# Antibody substitutions at a strand and helix of an alpha-D-phosphohexomutase domain

The binder covered a surface formed by a short strand, a loop and an adjoining helix, with hydrophobic side chains bordered by charged ones. This surface belonged to an alpha-D-phosphohexomutase alpha/beta/alpha domain-containing protein from the Patescibacteria group, and the sequence used may represent one domain of it.

Target sequence: MPIYMRKDLASRKMVFKGYDIRGTYPDQINEELVEEVSRALIKKVFGKGKVVVGHDVRKSSPQLYKAVLGALKALEGVEVLEVGLMTTPMLAFLIKDTNAVGGICITASHNPKEYNGLKMIKGGEDLKVVGGKEIYELMR

Starting antibody Fv: VH: QVQLQESGPGLVKPSQTLSLTCSFSGFSDPISSILAGWIRQPSGKGLEWLAYILSGDVKRYNPSLKSRLTISKDTSKNQVSLKITSVTAADTAVYFCARLYYPFFDYWGQGTLVTVSS VL: DIQMTQSTSSLSASVGDRVTITCRASQRIDKNLAWYQQKPGKAVKLLIYYASKLQSGVPSRFSGSGSGTDYTLTISSLQQEDFATYFCQQFSRTPFTFGQGTKLEIK

Computed backbone of the complex, before any changes:
């Protein structure tokens, strides 16, 4: 990647939280960031396989959703389960019930309407929440 | 207020395809009209889950009937449909559609009786 | 598949009684359980979800409890309108499965 892209990631460090990724759209959370995080999740955390993807009802969620889908569908060995509108319980359930390697929900839960983010869960025998700080360190 | 209404043929002959439609009205939030499932109840017996469909056309079927079931939706008509192929007397039941407030069913239709008989 | 068993198919009680209906799963479902009320000719009504959470509009005399494989629905003071068949449903995994029902009758 160009050096410009590396500086862009570091300027976004504040959005990588303990349990998720959250910030204002489009200034802090945008299509480029969620694409990069999605690729890193496959490469560094989930591995190849089925990935559950959905989004909440926020105004910015559909375009972030399309960005995540595009990044994942471009990767070899990744099957995307395109849920569309979903809730956090749906993400966890579908990962378990379909034996997915992981899942991503575009959501900011109860944050103000200008916020958005990513909730990330690794599949397996026990589901594991992927922290924002965790994925940030892996992307460096 | 969400309302669900099943529509079906009433009587179907063995080996034919049973087609059911569920109409939704009274939407209060954007997810409520796009998640649905079908459950049936033979006379004097328990409830059997048949299928559900999610917003992105993700579908799940009861494995015991999987090869005979097709669930689909038409969001422009606010309808969800179920087809069951090659019916027998064992498919005689009251058929319910229900809104999936994932992963459980928070609103149900009143049901429609389908009898399979020659 | 997860089998749901309601050991009592029919239960007689009087108005004002405390009634308990039980449901057992063939494997752990970890509170992924709902309770429904069914009356003849009427739409099925959700009462309880996640084992113990009361659905909006359901009277507070209804409550649910349990964990692992064993769950209960309790009606603290039975009312005339509570005559119905009660079903549990697990939603831990598909296929979603229901108990066979417990029919509650007034003496």
């Amino acid at each position: 990647m160009p050096i410009y892209m590396r500086k862009d990631l570091a300027s976004r460090k504040m959005v990588f939280k303990g349990y998720d990724i959250r910030g204002t759209y489009p200034d802090q959370i945008n299509e480029e960031l969620v694409e990069e995080v999605s690729r890193a999740l496959i490469k560094k955390v989930f591995g190849k396989g089925k990935v559950v993807v959905g989004h909440d009802v926020r105004k910015s969620s559909p375009q972030l959703y399309k960005a995540v889908l595009g990044a994942l569908k471009a990767l070899e060995g990744v099957e995307v389960l395109e849920v569309g509108l979903m809730t956090t319980p749906m993400l966890a359930f579908l990962i378990k019930d379909t034996n997915a390697v992981g899942g991503i929900c575009i959501t900011a839960s109860h944050n103000p309407k200008e916020y958005n983010g990513l909730k990330m869960i690794k599949g397996g025998e026990d589901l594991k929440v992927v922290g924002g700080k965790e994925i940030y360190e892996l992307m460096r | 207020q969400v309302q669900l209404q099943e529509s079906g043929p009433g009587l179907v002959k063995p080996s034919q395809t049973l087609s059911l439609t569920c109409s939704f009205s009274g939407f209060s939030d954007p997810i409520s009209s796009i998640l649905a499932g079908w459950i049936r109840q033979p006379s004097g017996k328990g409830l059997e889950w048949l299928a559900y469909i999610l917003s992105g056309d993700v579908k799940r079927y009861n494995p015991s009937l999987k090869s005979r079931l097709t669930i689909s939706k038409d969001t422009s008509k606010n309808q969800v449909s179920l087809k069951i192929t090659s019916v027998t007397a064992a498919d005689t039941a009251v058929y319910f559609c229900a809104r999936l407030y994932y992963p459980f069913f928070d609103y149900w239709g009143q049901g429609t009786l389908v009898t399979v008989s020659s | 598949d997860i089998q749901m068993t309601q050991s009592t198919s029919s239960l007689s009680a009087s108005v004002g009684d405390r009634v308990t209906i039980t449901c057992r799963a063939s494997q752990r479902i970890d509170k992924n359980l709902a309770w429904y009320q069914q009356k003849p000719g009427k739409a099925v009504k959700l009462l309880i979800y996640y084992a113990s959470k009361l659905q909006s509009g359901v009277p507070s005399r209804f409550s649910g409890s349990g964990s692992g494989t064993d769950y209960t629905l309790t009606i603290s003071s039975l009312q005339q309108e509570d005559f119905a068949t009660y079903f549990c449903q697990q939603f831990s995994r598909t296929p979603f499965t229901f108990g066979q029902g417990t029919k509650l009758e007034i003496k």

Residues were numbered sequentially along each chain, not by an antibody scheme. Initially, heavy-chain R60 formed a salt bridge with target D97, and heavy-chain Y102 lay against target M90 and L94. All structures and effects on binding were computed, not measured. Each round was compared with the best design so far, termed the reference.

## 1. Heavy-chain L54Q and V58Y

In CDR-H2, heavy-chain L54 and V58 grazed target V83 and L81, respectively. In the L54Q/V58Y variant, the predicted interaction was greatly weakened. No reliable pose emerged, and the starting design remained the reference. A polar amide or a bulky ring may have suited these aliphatic neighbours poorly.

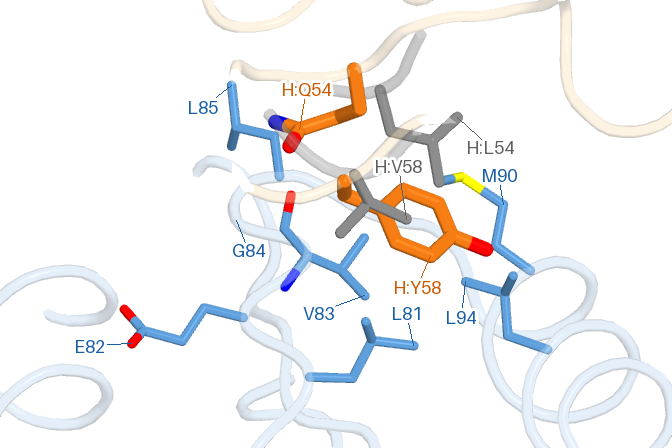
Heavy-chain L54Q and V58Y overlaid on the earlier pose near target L81 and V83, with old side chains gray, new ones orange and target residues blue. The close-ups each come from a single predicted structure, whose polar contacts are dashed; the text counts only contacts that most of the models share.

## 2. Light-chain A51T and R93N

Neither light-chain A51 (CDR-L2) nor R93 (CDR-L3) touched the target consistently. With A51T and R93N applied, modelled binding was sharply reduced, and both were discarded. The variant could not be placed with confidence, and the contacts offered no explanation.

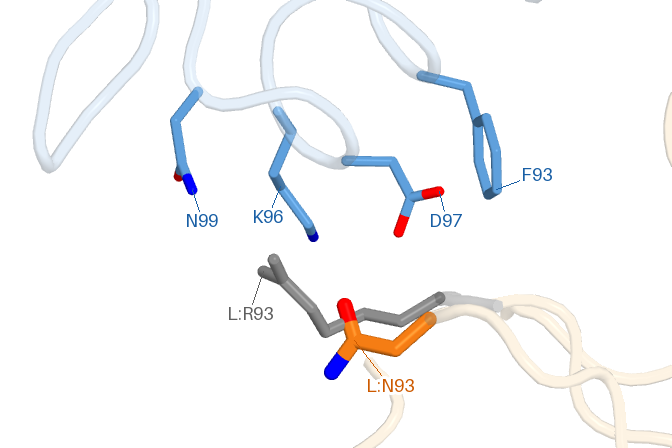
Light-chain R93N overlaid on the earlier pose near target K96 and D97.

## 3. Light-chain F91H and R93N

Light-chain F91, like R93 in the same loop, lacked a steady target contact. Once F91H and R93N were in the sequence, computed affinity was far lower. The pose was uncertain and the reference stood. R93N, shared with round 2, was a possible but unproven cause.

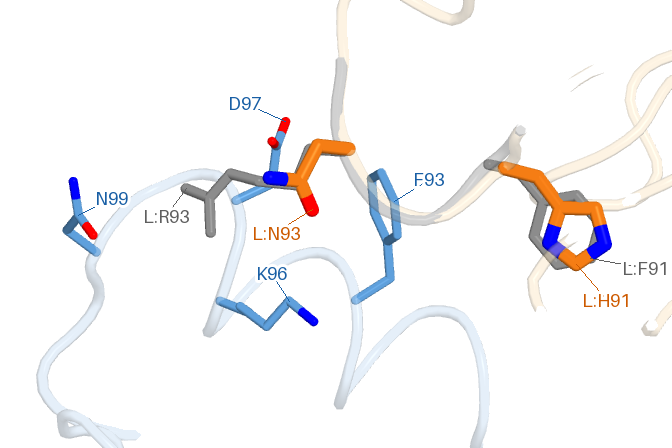
Light-chain F91H and R93N overlaid on the earlier pose near target F93, K96 and D97.

## 4. Light-chain F91V

Light-chain F91, without a regular target partner, was changed alone. Bearing the F91V substitution, the binder was predicted to bind less strongly. It had no dependable pose and was set aside. The β-branched valine may have altered the shape of CDR-L3.

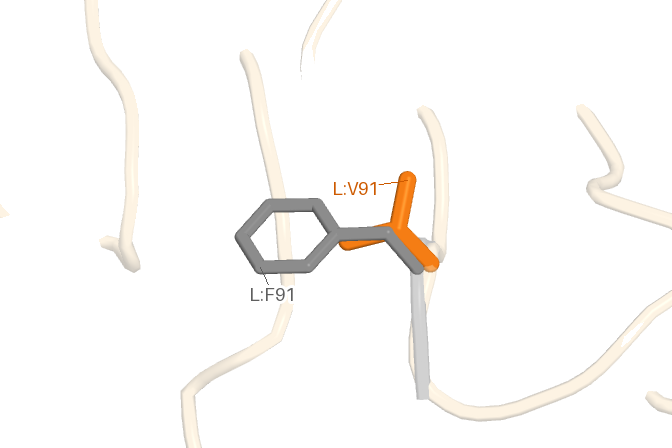
Light-chain F91V overlaid on the earlier pose, with no target residue close enough to draw.

## 5. Heavy-chain R60Y and light-chain Y50M

Heavy-chain R60 paired with target D97, while light-chain Y50 brushed target P89. The computed consequence of R60Y with Y50M was weakened binding, and neither was kept. The pose was unresolved. Tyrosine cannot form the salt bridge, a plausible cost, although Y50M may also have contributed.

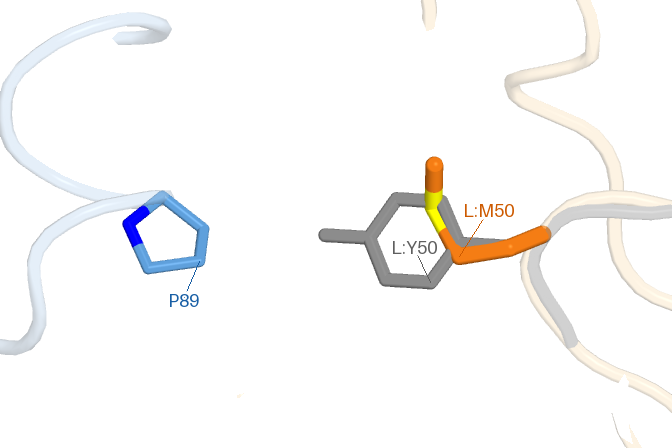
Light-chain Y50M overlaid on the earlier pose beside target P89.

## 6. Heavy-chain L35E and V58I

Heavy-chain L35 (CDR-H1) made no persistent contact, and V58 just reached target L81. In the L35E/V58I variant, the modelled interaction was much weaker, leaving the reference unchanged. No trustworthy pose was obtained. A carboxylate near hydrophobic target L85 and M90 may have been unfavourable.

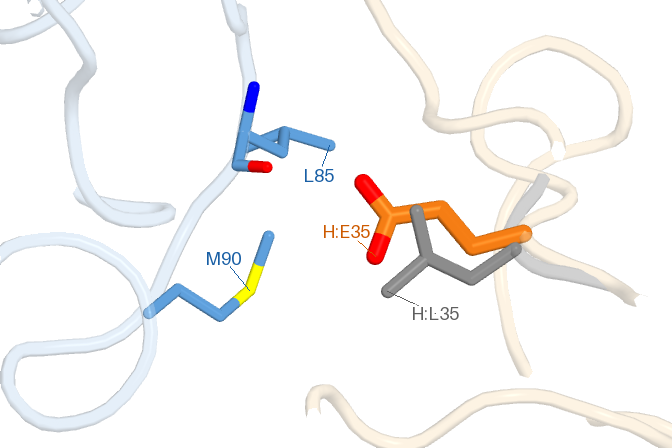
Heavy-chain L35E overlaid on the earlier pose near target L85 and M90.

## 7. Heavy-chain P30A and S55I

Heavy-chain P30 had no stable contact, whereas S55 lightly touched target V83 and G84. With P30A and S55I applied, predicted binding was greatly reduced, and the pair was dropped. Placement was uncertain. Isoleucine may have crowded the target loop, or losing proline may have loosened CDR-H1.

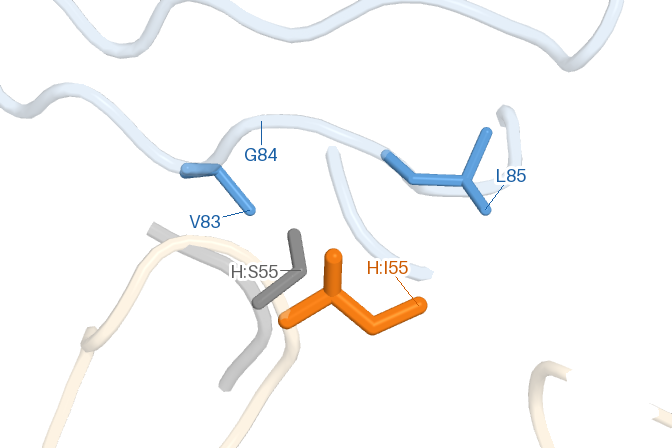
Heavy-chain S55I beside target V83, G84 and L85.

## 8. Heavy-chain S55I and G56F

Heavy-chain S55 skimmed target V83 and G84, and heavy-chain G56 skimmed target E82. Once S55I and G56F were present, expected affinity was far lower. No convincing pose resulted and the reference stood. The added bulk may have held CDR-H2 away from the target backbone.

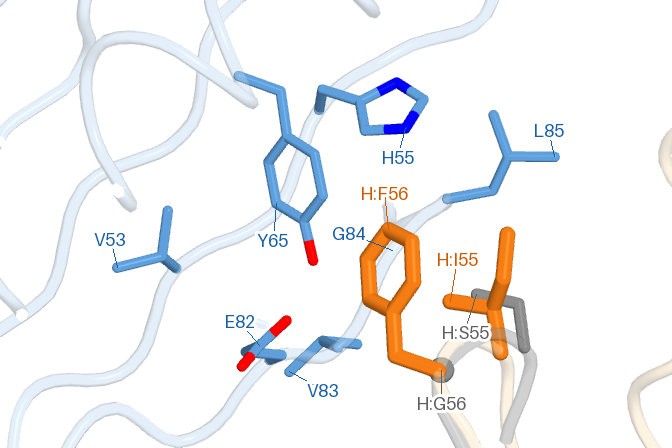
Heavy-chain S55I and G56F overlaid on the earlier pose along target E82 to L85.

## 9. Heavy-chain G56S

Heavy-chain G56, in marginal contact with target E82, was replaced alone. Bearing G56S, the binder was predicted to bind far less strongly, and the glycine was retained. The pose was again unreliable. That even serine was costly suggested a need for glycine's small size or unusual backbone angles.

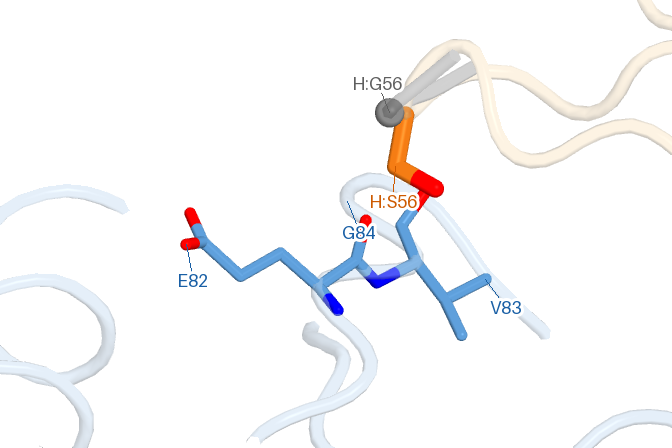
Heavy-chain G56S overlaid on the earlier pose near target E82, V83 and G84.

## 10. Heavy-chain G56Y and light-chain R93Y

Heavy-chain G56 grazed target E82, and light-chain R93 had no steady partner. The modelled consequence of G56Y with R93Y was severely weakened binding. The variant lacked a clear pose and was not kept. Given round 9, losing the glycine was probably sufficient.

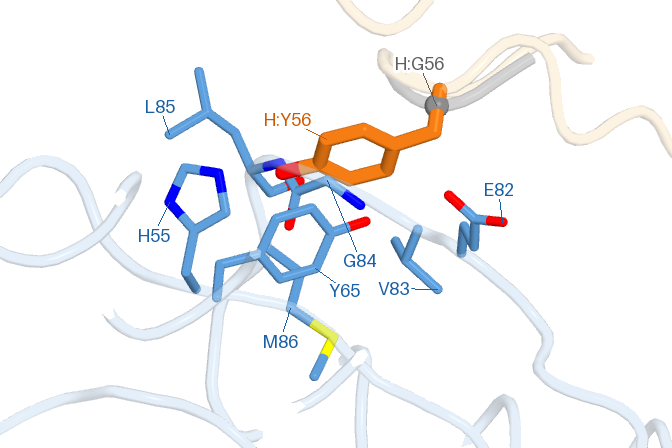
Heavy-chain G56Y overlaid on the earlier pose near target H55, Y65 and E82.

## 11. Light-chain S92N

Light-chain S92 in CDR-L3 made glancing contact with target F93. In the S92N variant, the predicted interaction was greatly strengthened, and this design became the reference.

The asparagine still only grazed target F93, but the pose shifted: heavy-chain V58 settled against target V83, and heavy-chain P103 against target F93. The benefit therefore seemed indirect, arising from better seating of the heavy chain on hydrophobic residues.

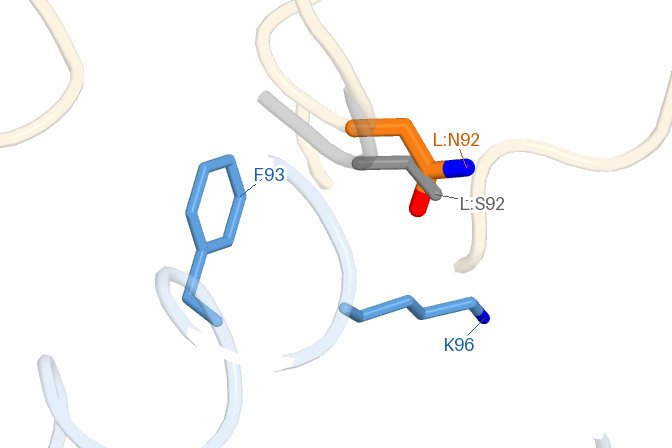
Light-chain S92N near target F93 and K96.

## 12. Light-chain N92Y and R93S

In the new reference, light-chain N92 brushed target F93, and light-chain R93 hydrogen-bonded to the backbone of target K96. With N92Y and R93S applied, computed binding was sharply reduced, so neither was adopted. No secure pose was found. Serine may have been too short for that bond, or tyrosine may have undone the new seating.

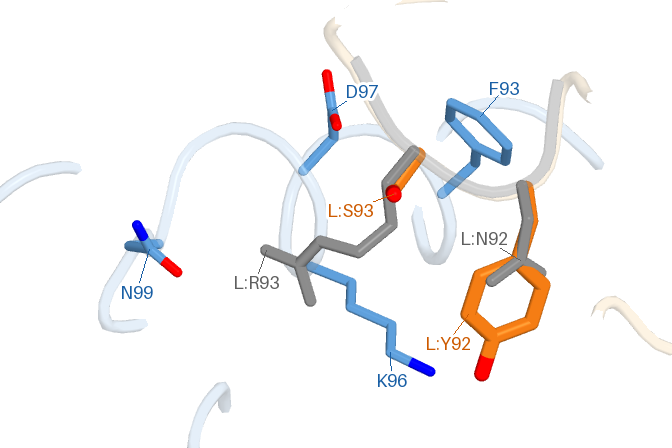
Light-chain N92Y and R93S overlaid on the earlier pose near target F93 and K96.

## 13. Heavy-chain P103Y and light-chain T94H

Heavy-chain P103 (CDR-H3) rested on target F93. Light-chain T94 lay against target D97 and hydrogen-bonded to it through both backbone and side chain. Once P103Y and T94H were introduced, predicted affinity was far lower, and the reference stood. The pose was doubtful. Either larger ring could have disrupted a close fit against the helix.

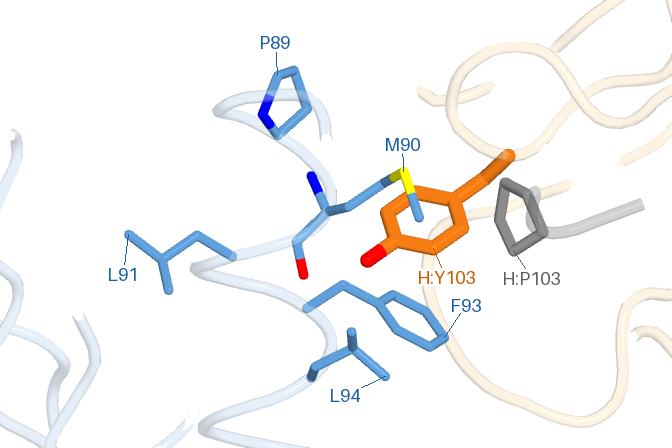
Heavy-chain P103Y near target M90, F93 and L94.

## 14. Heavy-chain I31L and light-chain F91A

Heavy-chain I31 (CDR-H1) had no lasting contact, while light-chain F91 now lightly touched target F93. Bearing I31L and F91A, the binder was predicted to bind more strongly, and both were carried forward.

Contacts at both positions were unchanged and did not explain the gain. The contrast with light-chain F91V might have reflected alanine's lack of branching, the shifted pose or the accompanying I31L.

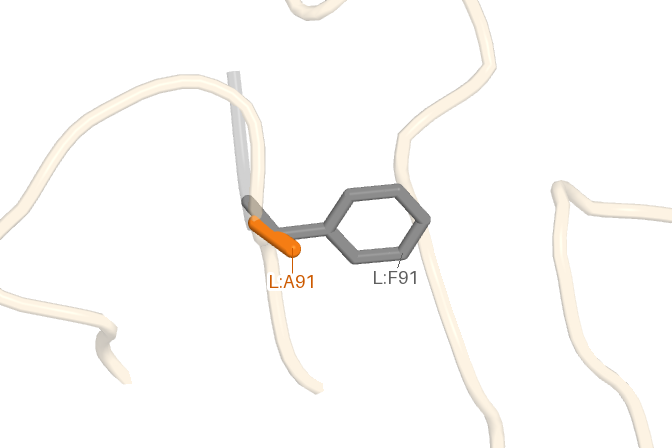
Light-chain F91A, with no target residue close enough to draw.

## 15. Heavy-chain S55R and Y102R

Heavy-chain S55 sat against target L85 and hydrogen-bonded to its backbone, while heavy-chain Y102 covered target M90, F93 and L94. The predicted consequence of S55R with Y102R was weakened binding, and the reference was retained.

In a shifted pose, heavy-chain R55 only skimmed target E82 to L85, and heavy-chain R102 lay on target P89. Heavy-chain L54 exchanged target M90 and L94 for V83, and heavy-chain G56 lost its backbone hydrogen bond with target V83. Heavy-chain Y52 gained packing with target F93 and a hydrogen bond to target D97, apparently too little to compensate. Long, charged side chains probably suited the tight loop contact, the hydrophobic patch or both poorly.

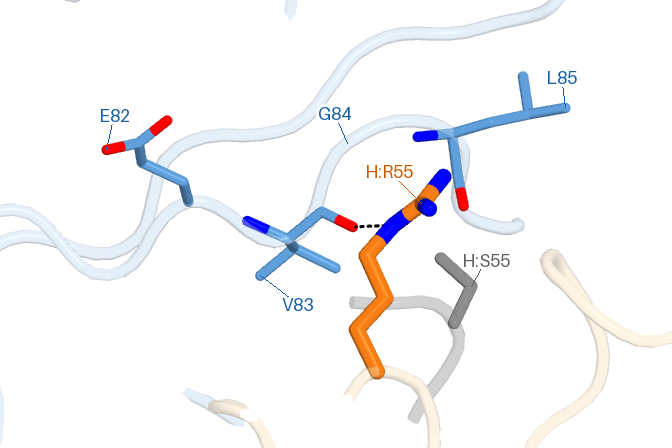
Heavy-chain S55R along target E82 to L85, with the earlier binder overlaid on the new pose.

## 16. Heavy-chain V58M and Y102W

Heavy-chain V58 contacted target L81, E82 and V83, and heavy-chain Y102 lay across target M90, F93 and L94. In the V58M/Y102W variant, the computed interaction was strengthened, and both substitutions were kept.

Heavy-chain M58 reached target L94 as well as L81 and V83, and its backbone hydrogen-bonded with that of target E82. Heavy-chain S55 gained a similar bond with target V83, while W102 of the same chain kept the tyrosine's partners. Flexible methionine may have bridged strand and helix, and the larger indole may have covered the patch more fully, but their contributions were not separated.

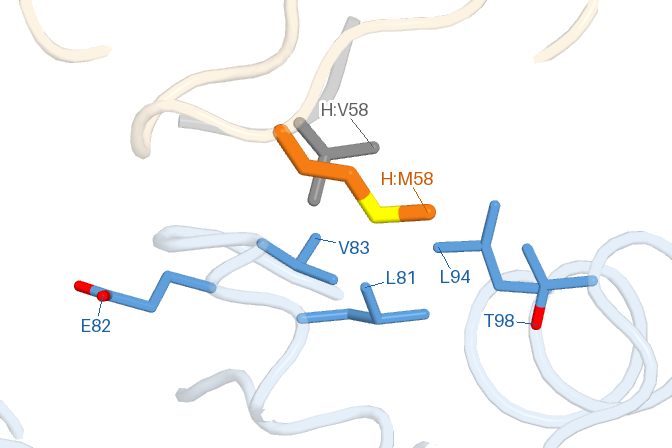
Heavy-chain V58M near target L81, E82, V83 and L94.

## The final design and what the predictions favoured

The round 16 design was the best overall, with a confidently modelled interface and far stronger predicted binding than the start. It carried heavy-chain I31L, V58M and Y102W, and light-chain F91A and S92N.

Final sequence: VH: QVQLQESGPGLVKPSQTLSLTCSFSGFSDPLSSILAGWIRQPSGKGLEWLAYILSGDMKRYNPSLKSRLTISKDTSKNQVSLKITSVTAADTAVYFCARLYWPFFDYWGQGTLVTVSS VL: DIQMTQSTSSLSASVGDRVTITCRASQRIDKNLAWYQQKPGKAVKLLIYYASKLQSGVPSRFSGSGSGTDYTLTISSLQQEDFATYFCQQANRTPFTFGQGTKLEIK

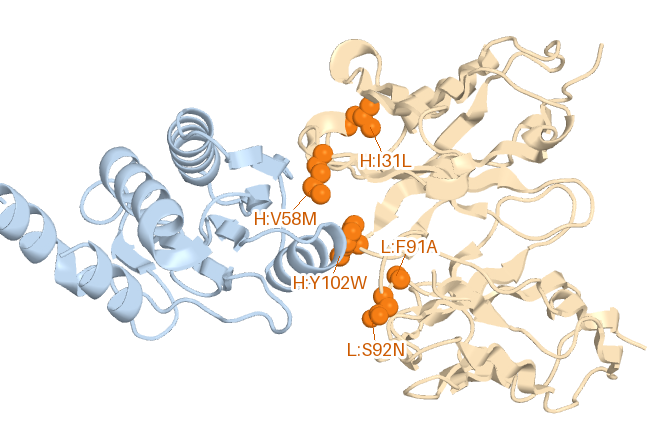
The final complex, with the target pale blue, the binder pale orange and side chains differing from the start as orange spheres.

The predictions favoured hydrophobic cover across the strand and helix. Aliphatic heavy-chain L54 and M58 both spanned target V83 and L94, aromatic heavy-chain W102 covered target M90, F93 and L94, and light-chain F96 also met target F93. Heavy-chain residues 55 to 58 formed backbone hydrogen bonds with target E82 and V83, where a small serine at 55 and especially glycine at 56 were preferred.

Target D97 was served by positively charged heavy-chain R60 and hydrogen-bonding light-chain T94. Asparagine was favoured at light-chain 92, apparently through its effect on the pose. Light-chain R93 ended near the like charge of target K96, yet every variant replacing it fared far worse, always alongside another substitution.

The predictions argued most directly against replacing heavy-chain G56 and, in the starting background, against valine at light-chain 91. Paired substitutions also suggested avoiding bulk at heavy-chain 55, polar or charged groups against the hydrophobic patch, and loss of the partners of target D97.